User: My target is a DUF2288 family protein from Oligoflexus, possibly a single domain of it: MSQNPELELRPKLAAEVDIAPWSALVRHFAFGRVYVVRPPWDILDAALALHRDDKAAVQEAMTQKRLEQPHDEEVQAWVTTNANFDVLVISPFVLIQVQNDRQT

My starting nanobody, numbered sequentially along the chain: QVQLQESGGGLVQPGGSLRLSCIASGRTFNVRTMGWFRQVPGKERTFVSGIFLSSDTTYYVNSVKGRFTISRDRAKNTVYLQMNSLKPEDTAVYYCAAREPGKGFRYWGQGTQVTVSS

This is the structural model for those sequences.
């Protein structure tokens, strides 16, 4: 059974996605390592771009605000609610996505 | 450009309490969060607690919740860390830190030693 390793990367990363409350993420936020993934990107789009070191795709996503560090106002809300997130670590980045932004 | 000065470290028995203070000076107008980190020799510096200066919203690493309280005195540009129910594993150098919006903590004090001896 032969498969292209690049075609298997996305399912492999998908298996590593976890769910965590903000209280488990705050230490990474303190170091500036948390990045929010926003529609139309999902967390795997960001993970693939970072894993591949695709600087152009990452820069475009940041310009379009599909990948950015969280704003202080939303973080204050997340502290209050202890919101839950999809989380995927592509070291040193901690990628998060609000679960309401997921496809159903 | 931002200067941070810690005080209040020392030696305390398990179960005891200490209060750390940190005075911020210099060009502080862009500082939106202050907080505390700690470092055990041979390990990376780790986050302890932070406070958003606009709203006084506080946040903590899970290992110190319920035991440590961060607070501040706006008039004195001072942040405090009240440490109660201290344990030997709280022994570390404690650093005051400051954060600008959209970045991690990047301004640091000199550190103050806290030793919890059993």
């Amino acid at each position: 059974m032969s498969q292209n390793p690049e075609l298997e990367l996305r399912p492999k990363l998908a298996a590593e996605v976890d769910i965590a409350p903000w209280s488990a993420l705050v230490r990474h936020f303190a170091f500036g390592r948390v990045y929010v993934v926003r529609p139309p990107w999902d967390i795997l789009d960001a993970a693939l771009a970072l894993h591949r070191d695709d600087k152009a795709a990452v820069q475009e996503a940041m310009t379009q605000k599909r990948l950015e560090q969280p704003h202080d106002e939303e973080v204050q809300a997340w502290v209050t609610t202890n919101a839950n997130f999809d989380v995927l670590v592509i070291s040193p980045f901690v990628l998060i996505q609000v679960q309401n932004d997921r496809q159903t | 450009q931002v200067q941070l000065q810690e005080s209040g470290g020392g030696l305390v028995q398990p179960g005891g309490s200490l209060r750390l203070s940190c005075i911020a000076s210099g060009r502080t107008f862009n500082v939106r969060t202050m907080g505390w980190f700690r470092q055990v020799p041979g390990k990376e510096r780790t986050f302890v607690s932070g406070i958003f200066l606009s709203s006084d919203t506080t946040y903590y690493v899970n290992s110190v919740k319920g035991r440590f309280t961060i607070s501040r005195d706006r008039a004195k540009n001072t942040v405090y860390l009240q440490m109660n129910s201290l344990k030997p594993e709280d022994t570390a150098v404690y650093y005051c830190a400051a954060r600008e919006p959209g970045k991690g903590f990047r301004y640091w004090g000199q550190g103050t030693q806290v030793t919890v001896s059993s």

How does it sit?

Model: All structures and swap effects here are inferred from computer predictions, not measured. The binder covers two helical stretches of the target. Framework F37 and F47 lie against the first, at target V26, R27, A30 and F31. CDR2 meets the second, from target D72 to V79, with binder F52 and Y59 also reaching target F29. In CDR3, R99 forms a salt bridge with target D72, and F105 rests on target A30.

User: Binder S55 hydrogen-bonds to target Q76, and P101 grazes target D72. Explain what S to Q at position 55 and P to F at position 101 do to binding.

Model: They impair predicted binding. Both new residues only brush the target, though binder S54 picks up a bond to Q76. The longer glutamine may fit this spot less well than serine.

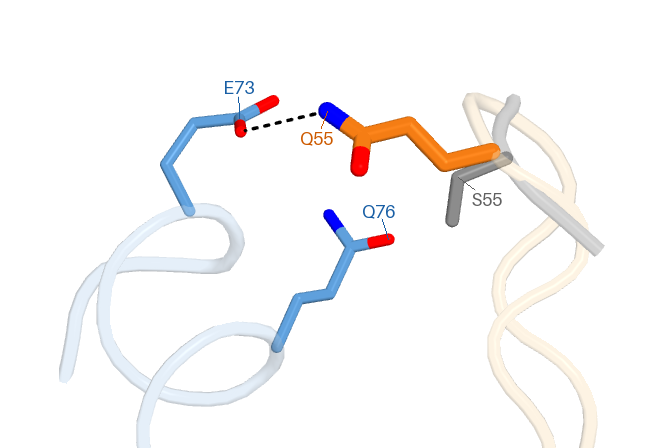
S to Q at position 55 beside target E73 and Q76, with old side chains gray, new ones orange and target residues blue. Each close-up shows one of several predicted models, with close polar atoms joined by dashes; the text counts only contacts that most of the models share.

User: Binder S55 bonds to target Q76, R99 meets target F29 and D72, and G104 skims target F29 through G32. Do S to T at position 55, R to Y at position 99 and G to L at position 104 compromise recognition?

Model: Yes, predicted recognition suffers badly, and no reliable pose emerges. Tyrosine cannot form the salt bridge and leucine may crowd the helix, but these effects can't be separated.

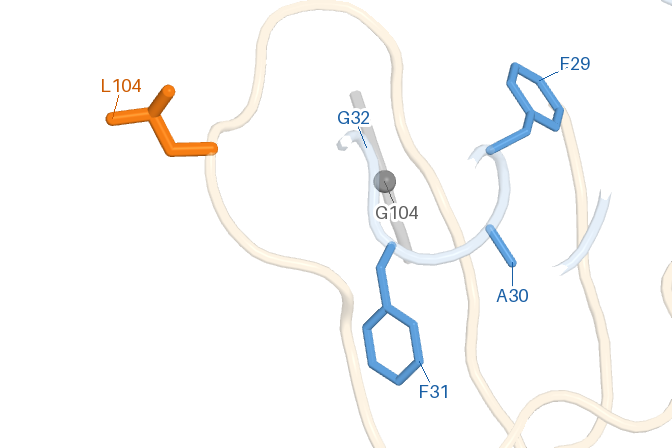
G to L at position 104, overlaid on the earlier pose, near target F29, A30, F31 and G32.

User: I only have budget for improvements. Binder R32, in CDR1, grazes target D72, and T57 lies against target V79. Do R to S at position 32 and T to I at position 57 qualify?

Model: They do; predicted binding rises sharply, making this the incumbent. S32 hydrogen-bonds to target D72, and I57 covers target Q76 and V79. Serine plausibly fits the acid more neatly, while isoleucine suits the greasy valine. Either could drive the gain.

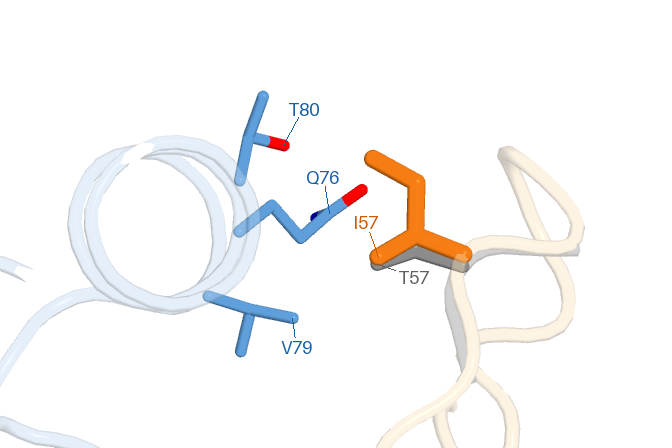
T to I at position 57 beside target Q76, V79 and T80.

User: Binder G102 skims target Q69 and D72, and F105 contacts and backbone-bonds to target A30. What do G to Y at position 102 and F to Y at position 105 do?

Model: They leave predicted binding about unchanged, so the incumbent stays. Y102 leans on target H71 and hydrogen-bonds to it, while Y105 keeps touching A30 without the backbone bond. Gain and loss may cancel.

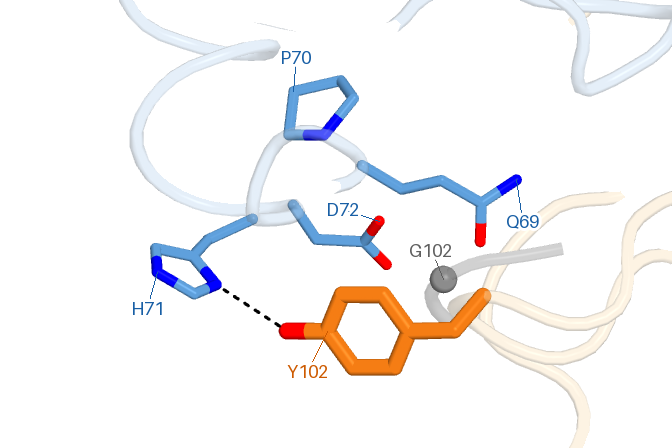
G to Y at position 102 beside target Q69, P70, H71 and D72.

User: Binder I57 covers target Q76 and V79, Y59 covers target V26, F29 and V79, and R99 meets target F29 and D72. Do I to H at position 57, Y to P at position 59 and R to S at position 99 compromise recognition?

Model: Yes, severely, in the prediction, which finds no convincing placement. Giving up hydrophobic cover and the salt bridge together is probably too much.

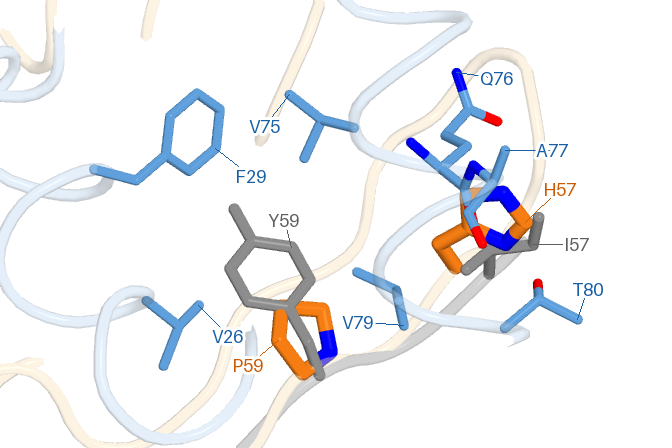
I to H at position 57 and Y to P at position 59, overlaid on the earlier pose, near target V26, F29, Q76 and V79.

User: Binder G102 skims target Q69 and D72, and G104 skims target F29 through G32. Do G to N at position 102 and G to A at position 104 earn a place in my budget?

Model: They don't; predicted binding is flat and the incumbent holds. N102 hydrogen-bonds with target D72, A104 grazes target F31 and G32, and binder F105 loses its backbone bond. That looks like an even trade.

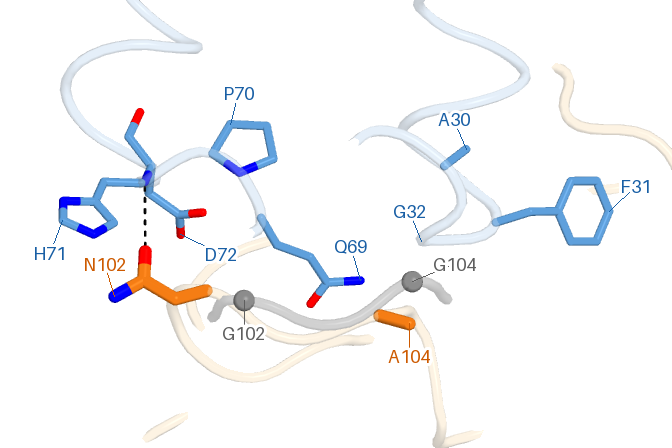
G to N at position 102 and G to A at position 104 near target A30, F31, H71 and D72.

User: Binder F52 sits on target D72, V75 and Q76, S54 brushes target Q76, and G104 skims target F29 through G32. Explain the effect of F to R at position 52, S to T at position 54 and G to R at position 104.

Model: They greatly weaken predicted binding, and the binder shifts position. R52 bonds to the backbone of target A14, A15 and V17 and pairs with target D18. R104 grazes target E16, and T54 has no lasting contact. These polar links apparently cannot replace the original packing.

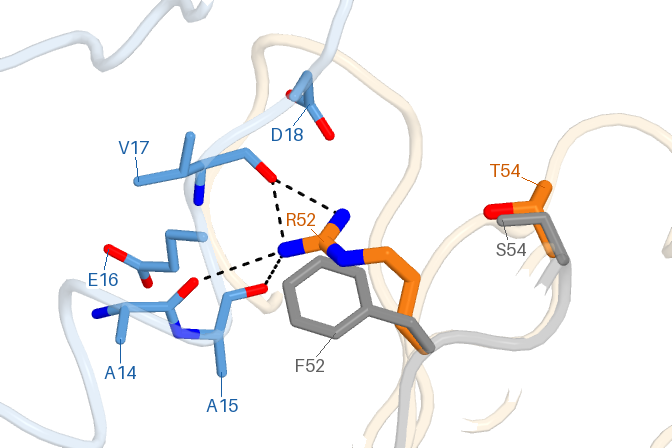
F to R at position 52 and S to T at position 54, binders overlaid, near target A14 through D18.

User: With binder F52 on target D72, V75 and Q76, S55 bonded to Q76 and G102 near D72, is recognition harmed by F to L at position 52, S to I at position 55 and G to R at position 102?

Model: Yes, predicted recognition drops steeply, with no dependable pose. Leucine lacks the ring's broad face and isoleucine lacks serine's hydroxyl; either loss could matter.

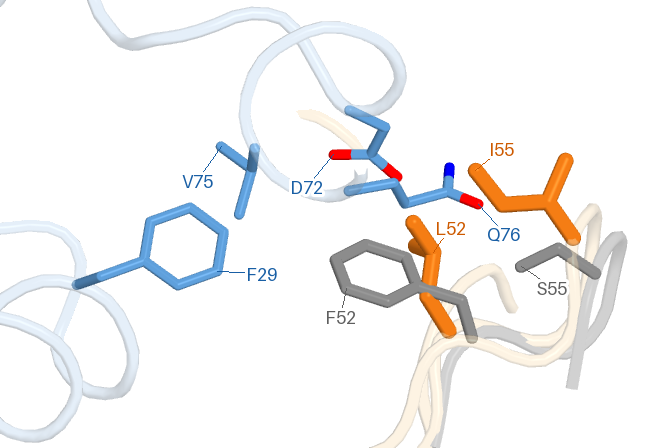
F to L at position 52 and S to I at position 55, overlaid on the earlier pose, near target F29, D72, V75 and Q76.

User: Binder S32 bonds to target D72, and Y59 covers target V26, F29 and V79. Are S to E at position 32 and Y to W at position 59 worth funding?

Model: No; predicted binding falls a long way. E32 puts negative charge beside D72, likely repelling it, and W59 no longer rests on F29. Binder F47 also leaves target A30, though binder W108 gains target F31.

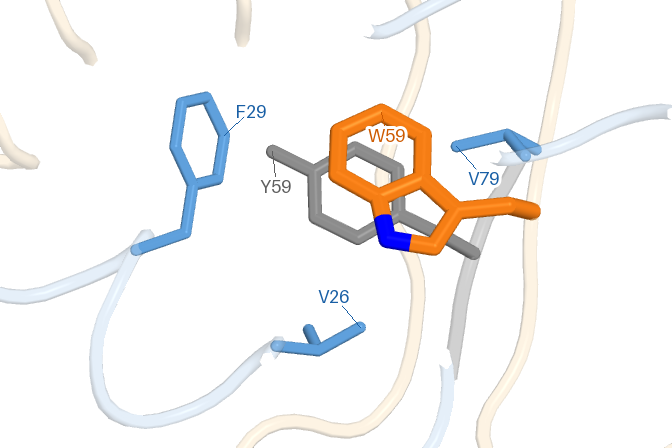
Y to W at position 59 beside target V26, F29 and V79.

User: Binder S32 and F52 both meet target D72, and Y59 spans target V26, F29 and V79. What comes of S to Y at position 32, F to K at position 52 and Y to P at position 59?

Model: Predicted binding is much weaker, in a different pose. Y32 lies on target D18, K52 bonds to the backbone of target A14 and V17, and P59 touches target P11, A14 and A15. Losing both CDR2 rings probably releases the original site.

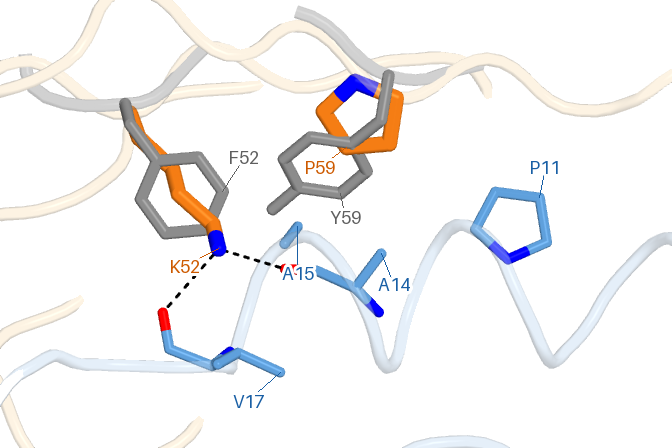
F to K at position 52 and Y to P at position 59, binders overlaid, near target P11, A14, A15 and V17.

User: Binder F52 rests on target D72, V75 and Q76, and F105 on target A30. Do F to E at position 52 and F to Y at position 105 compromise recognition?

Model: Yes, the predicted damage is large, and the placement is uncertain. Y105 was tolerated in an earlier step, so suspicion falls on E52, which replaces a ring with an acid beside D72.

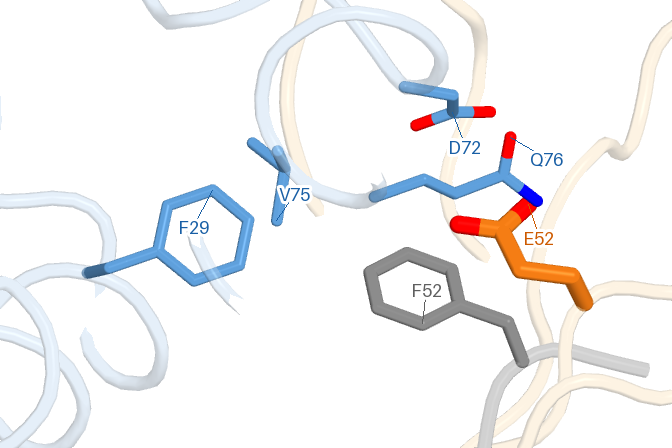
F to E at position 52 beside target F29, D72, V75 and Q76.

User: Binder S54 brushes target Q76, and F105 holds target A30. Do S to G at position 54 and F to Q at position 105 qualify as improvements?

Model: They don't; predicted binding hardly moves, so neither is kept. Neither new residue holds a contact, and binder F47 loses target V26. Binder R106, however, bonds to the A30 backbone and leans on target F31, perhaps compensating.

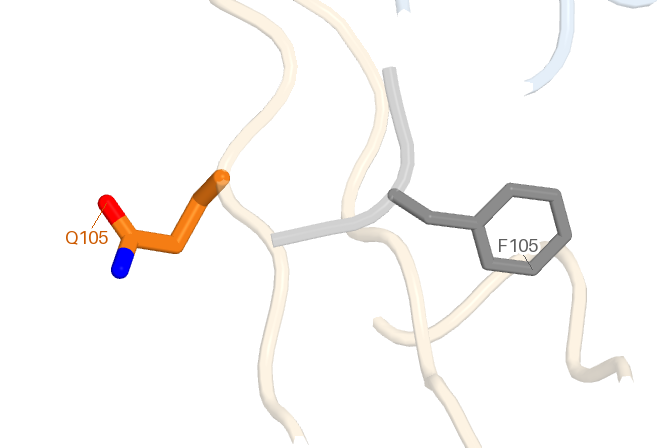
F to Q at position 105, binders overlaid, with no target residue close enough to draw.

User: Binder F52 covers target D72, V75 and Q76, and P101 grazes D72. Explain what F to L at position 52 and P to K at position 101 do.

Model: They strongly impair predicted binding, leaving no trustworthy pose. Hydrophobicity alone may not suffice at 52, though removing proline could also loosen CDR3.

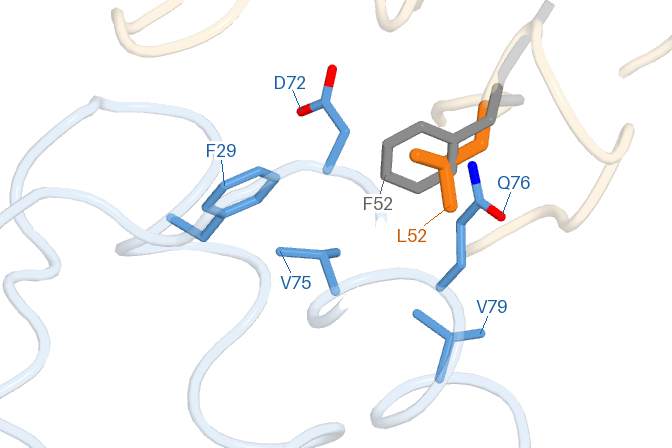
F to L at position 52 beside target F29, D72, V75, Q76 and V79.

User: Binder I57 covers target Q76 and V79, T58 brushes V79, and F105 holds target A30. Does recognition suffer with I to Y at position 57, T to F at position 58 and F to N at position 105?

Model: Yes, heavily, by prediction, and no pose is credible. Since 105 tolerated glutamine, the bulky new rings in CDR2 are the likelier cause.

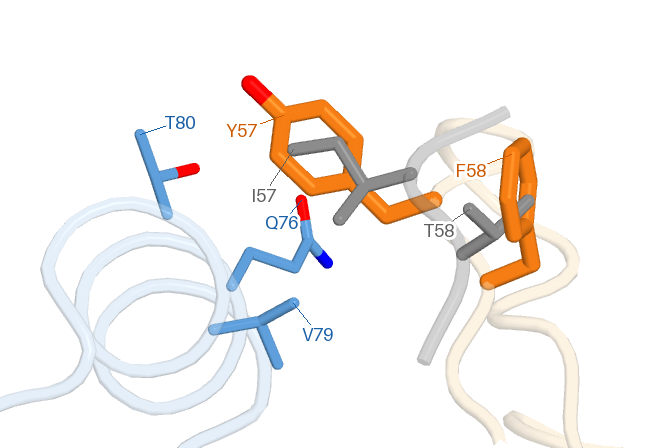
I to Y at position 57 and T to F at position 58 beside target Q76, V79 and T80.

User: Binder F52 and I57 together cover target D72, V75, Q76 and V79. Should my budget go to F to G at position 52 and I to Y at position 57?

Model: No; predicted binding plunges, without a settled pose. Glycine presumably leaves a hollow that tyrosine at 57 cannot fill.

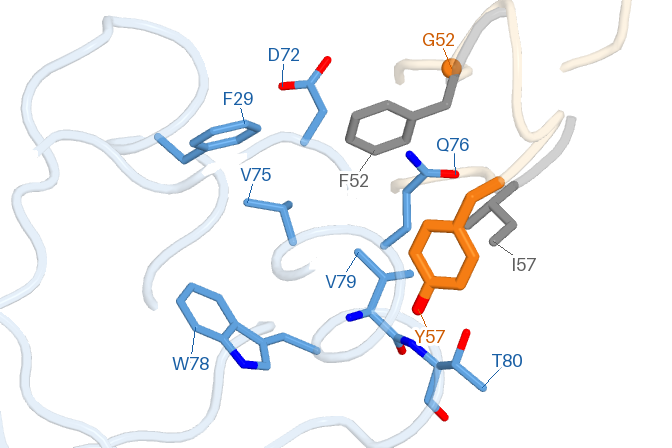
F to G at position 52 and I to Y at position 57, overlaid on the earlier pose, near target F29, V75, Q76 and V79.

User: Binder T33 and G102 graze target D72, and G104 skims target F29 through G32. What do T to G at position 33, G to N at position 102 and G to A at position 104 do?

Model: They enhance predicted binding, giving a new incumbent. N102 hydrogen-bonds with D72 and now leans on target H71, while A104 stays in light contact. Binder R99 leaves F29, and F105 loses its backbone bond. The swaps at 102 and 104 were neutral without G33, so it makes the difference here. It has no steady target contact, but may give CDR3 room to settle.

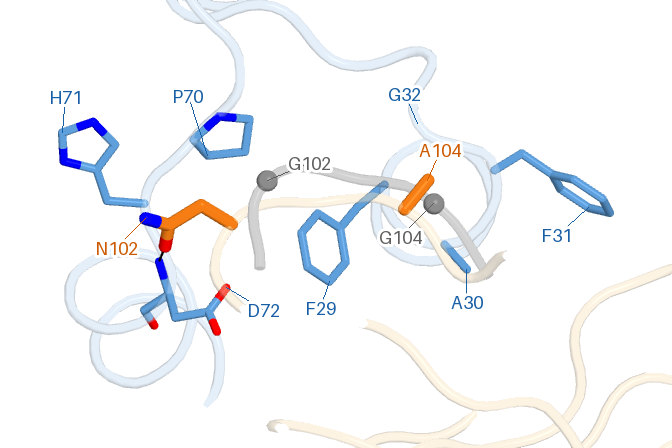
G to N at position 102 and G to A at position 104 near target A30, F31, H71 and D72.

User: Which design is best overall, and what does this target want?

Model: That incumbent, carrying S32, G33, I57, N102 and A104, has a confidently modelled interface and far better predicted binding than the start: QVQLQESGGGLVQPGGSLRLSCIASGRTFNVSGMGWFRQVPGKERTFVSGIFLSSDITYYVNSVKGRFTISRDRAKNTVYLQMNSLKPEDTAVYYCAAREPNKAFRYWGQGTQVTVSS

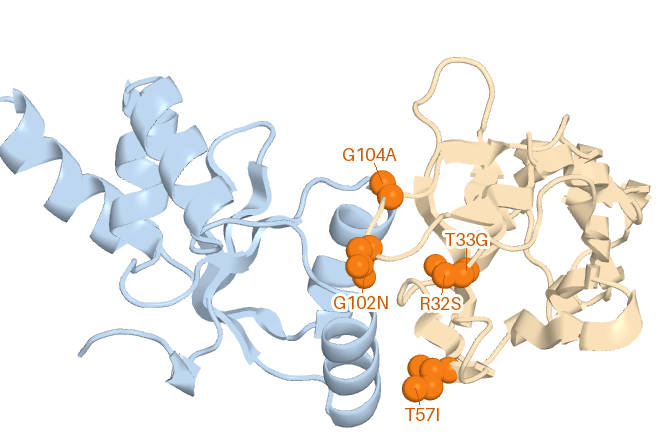
The final complex, target pale blue and binder pale orange, with side chains that differ from the start as orange spheres.

The predictions favor a hydrophobic core: framework F37 and F47 against the target's first helical stretch, and F52, I57 and Y59 over target V26, F29, V75, Q76 and V79. Around target D72 they favor small hydrogen-bonding side chains at binder 32 and 102, alongside the positive R99, with glycine at 33. Serine at 55 suits target Q76. Binder 54 and 105 seem more forgiving.

They disfavor acids near target D72, rings at binder 57, long side chains at 104, and replacing F52 or Y59. Those swaps always came in combination, so each individual preference remains an inference.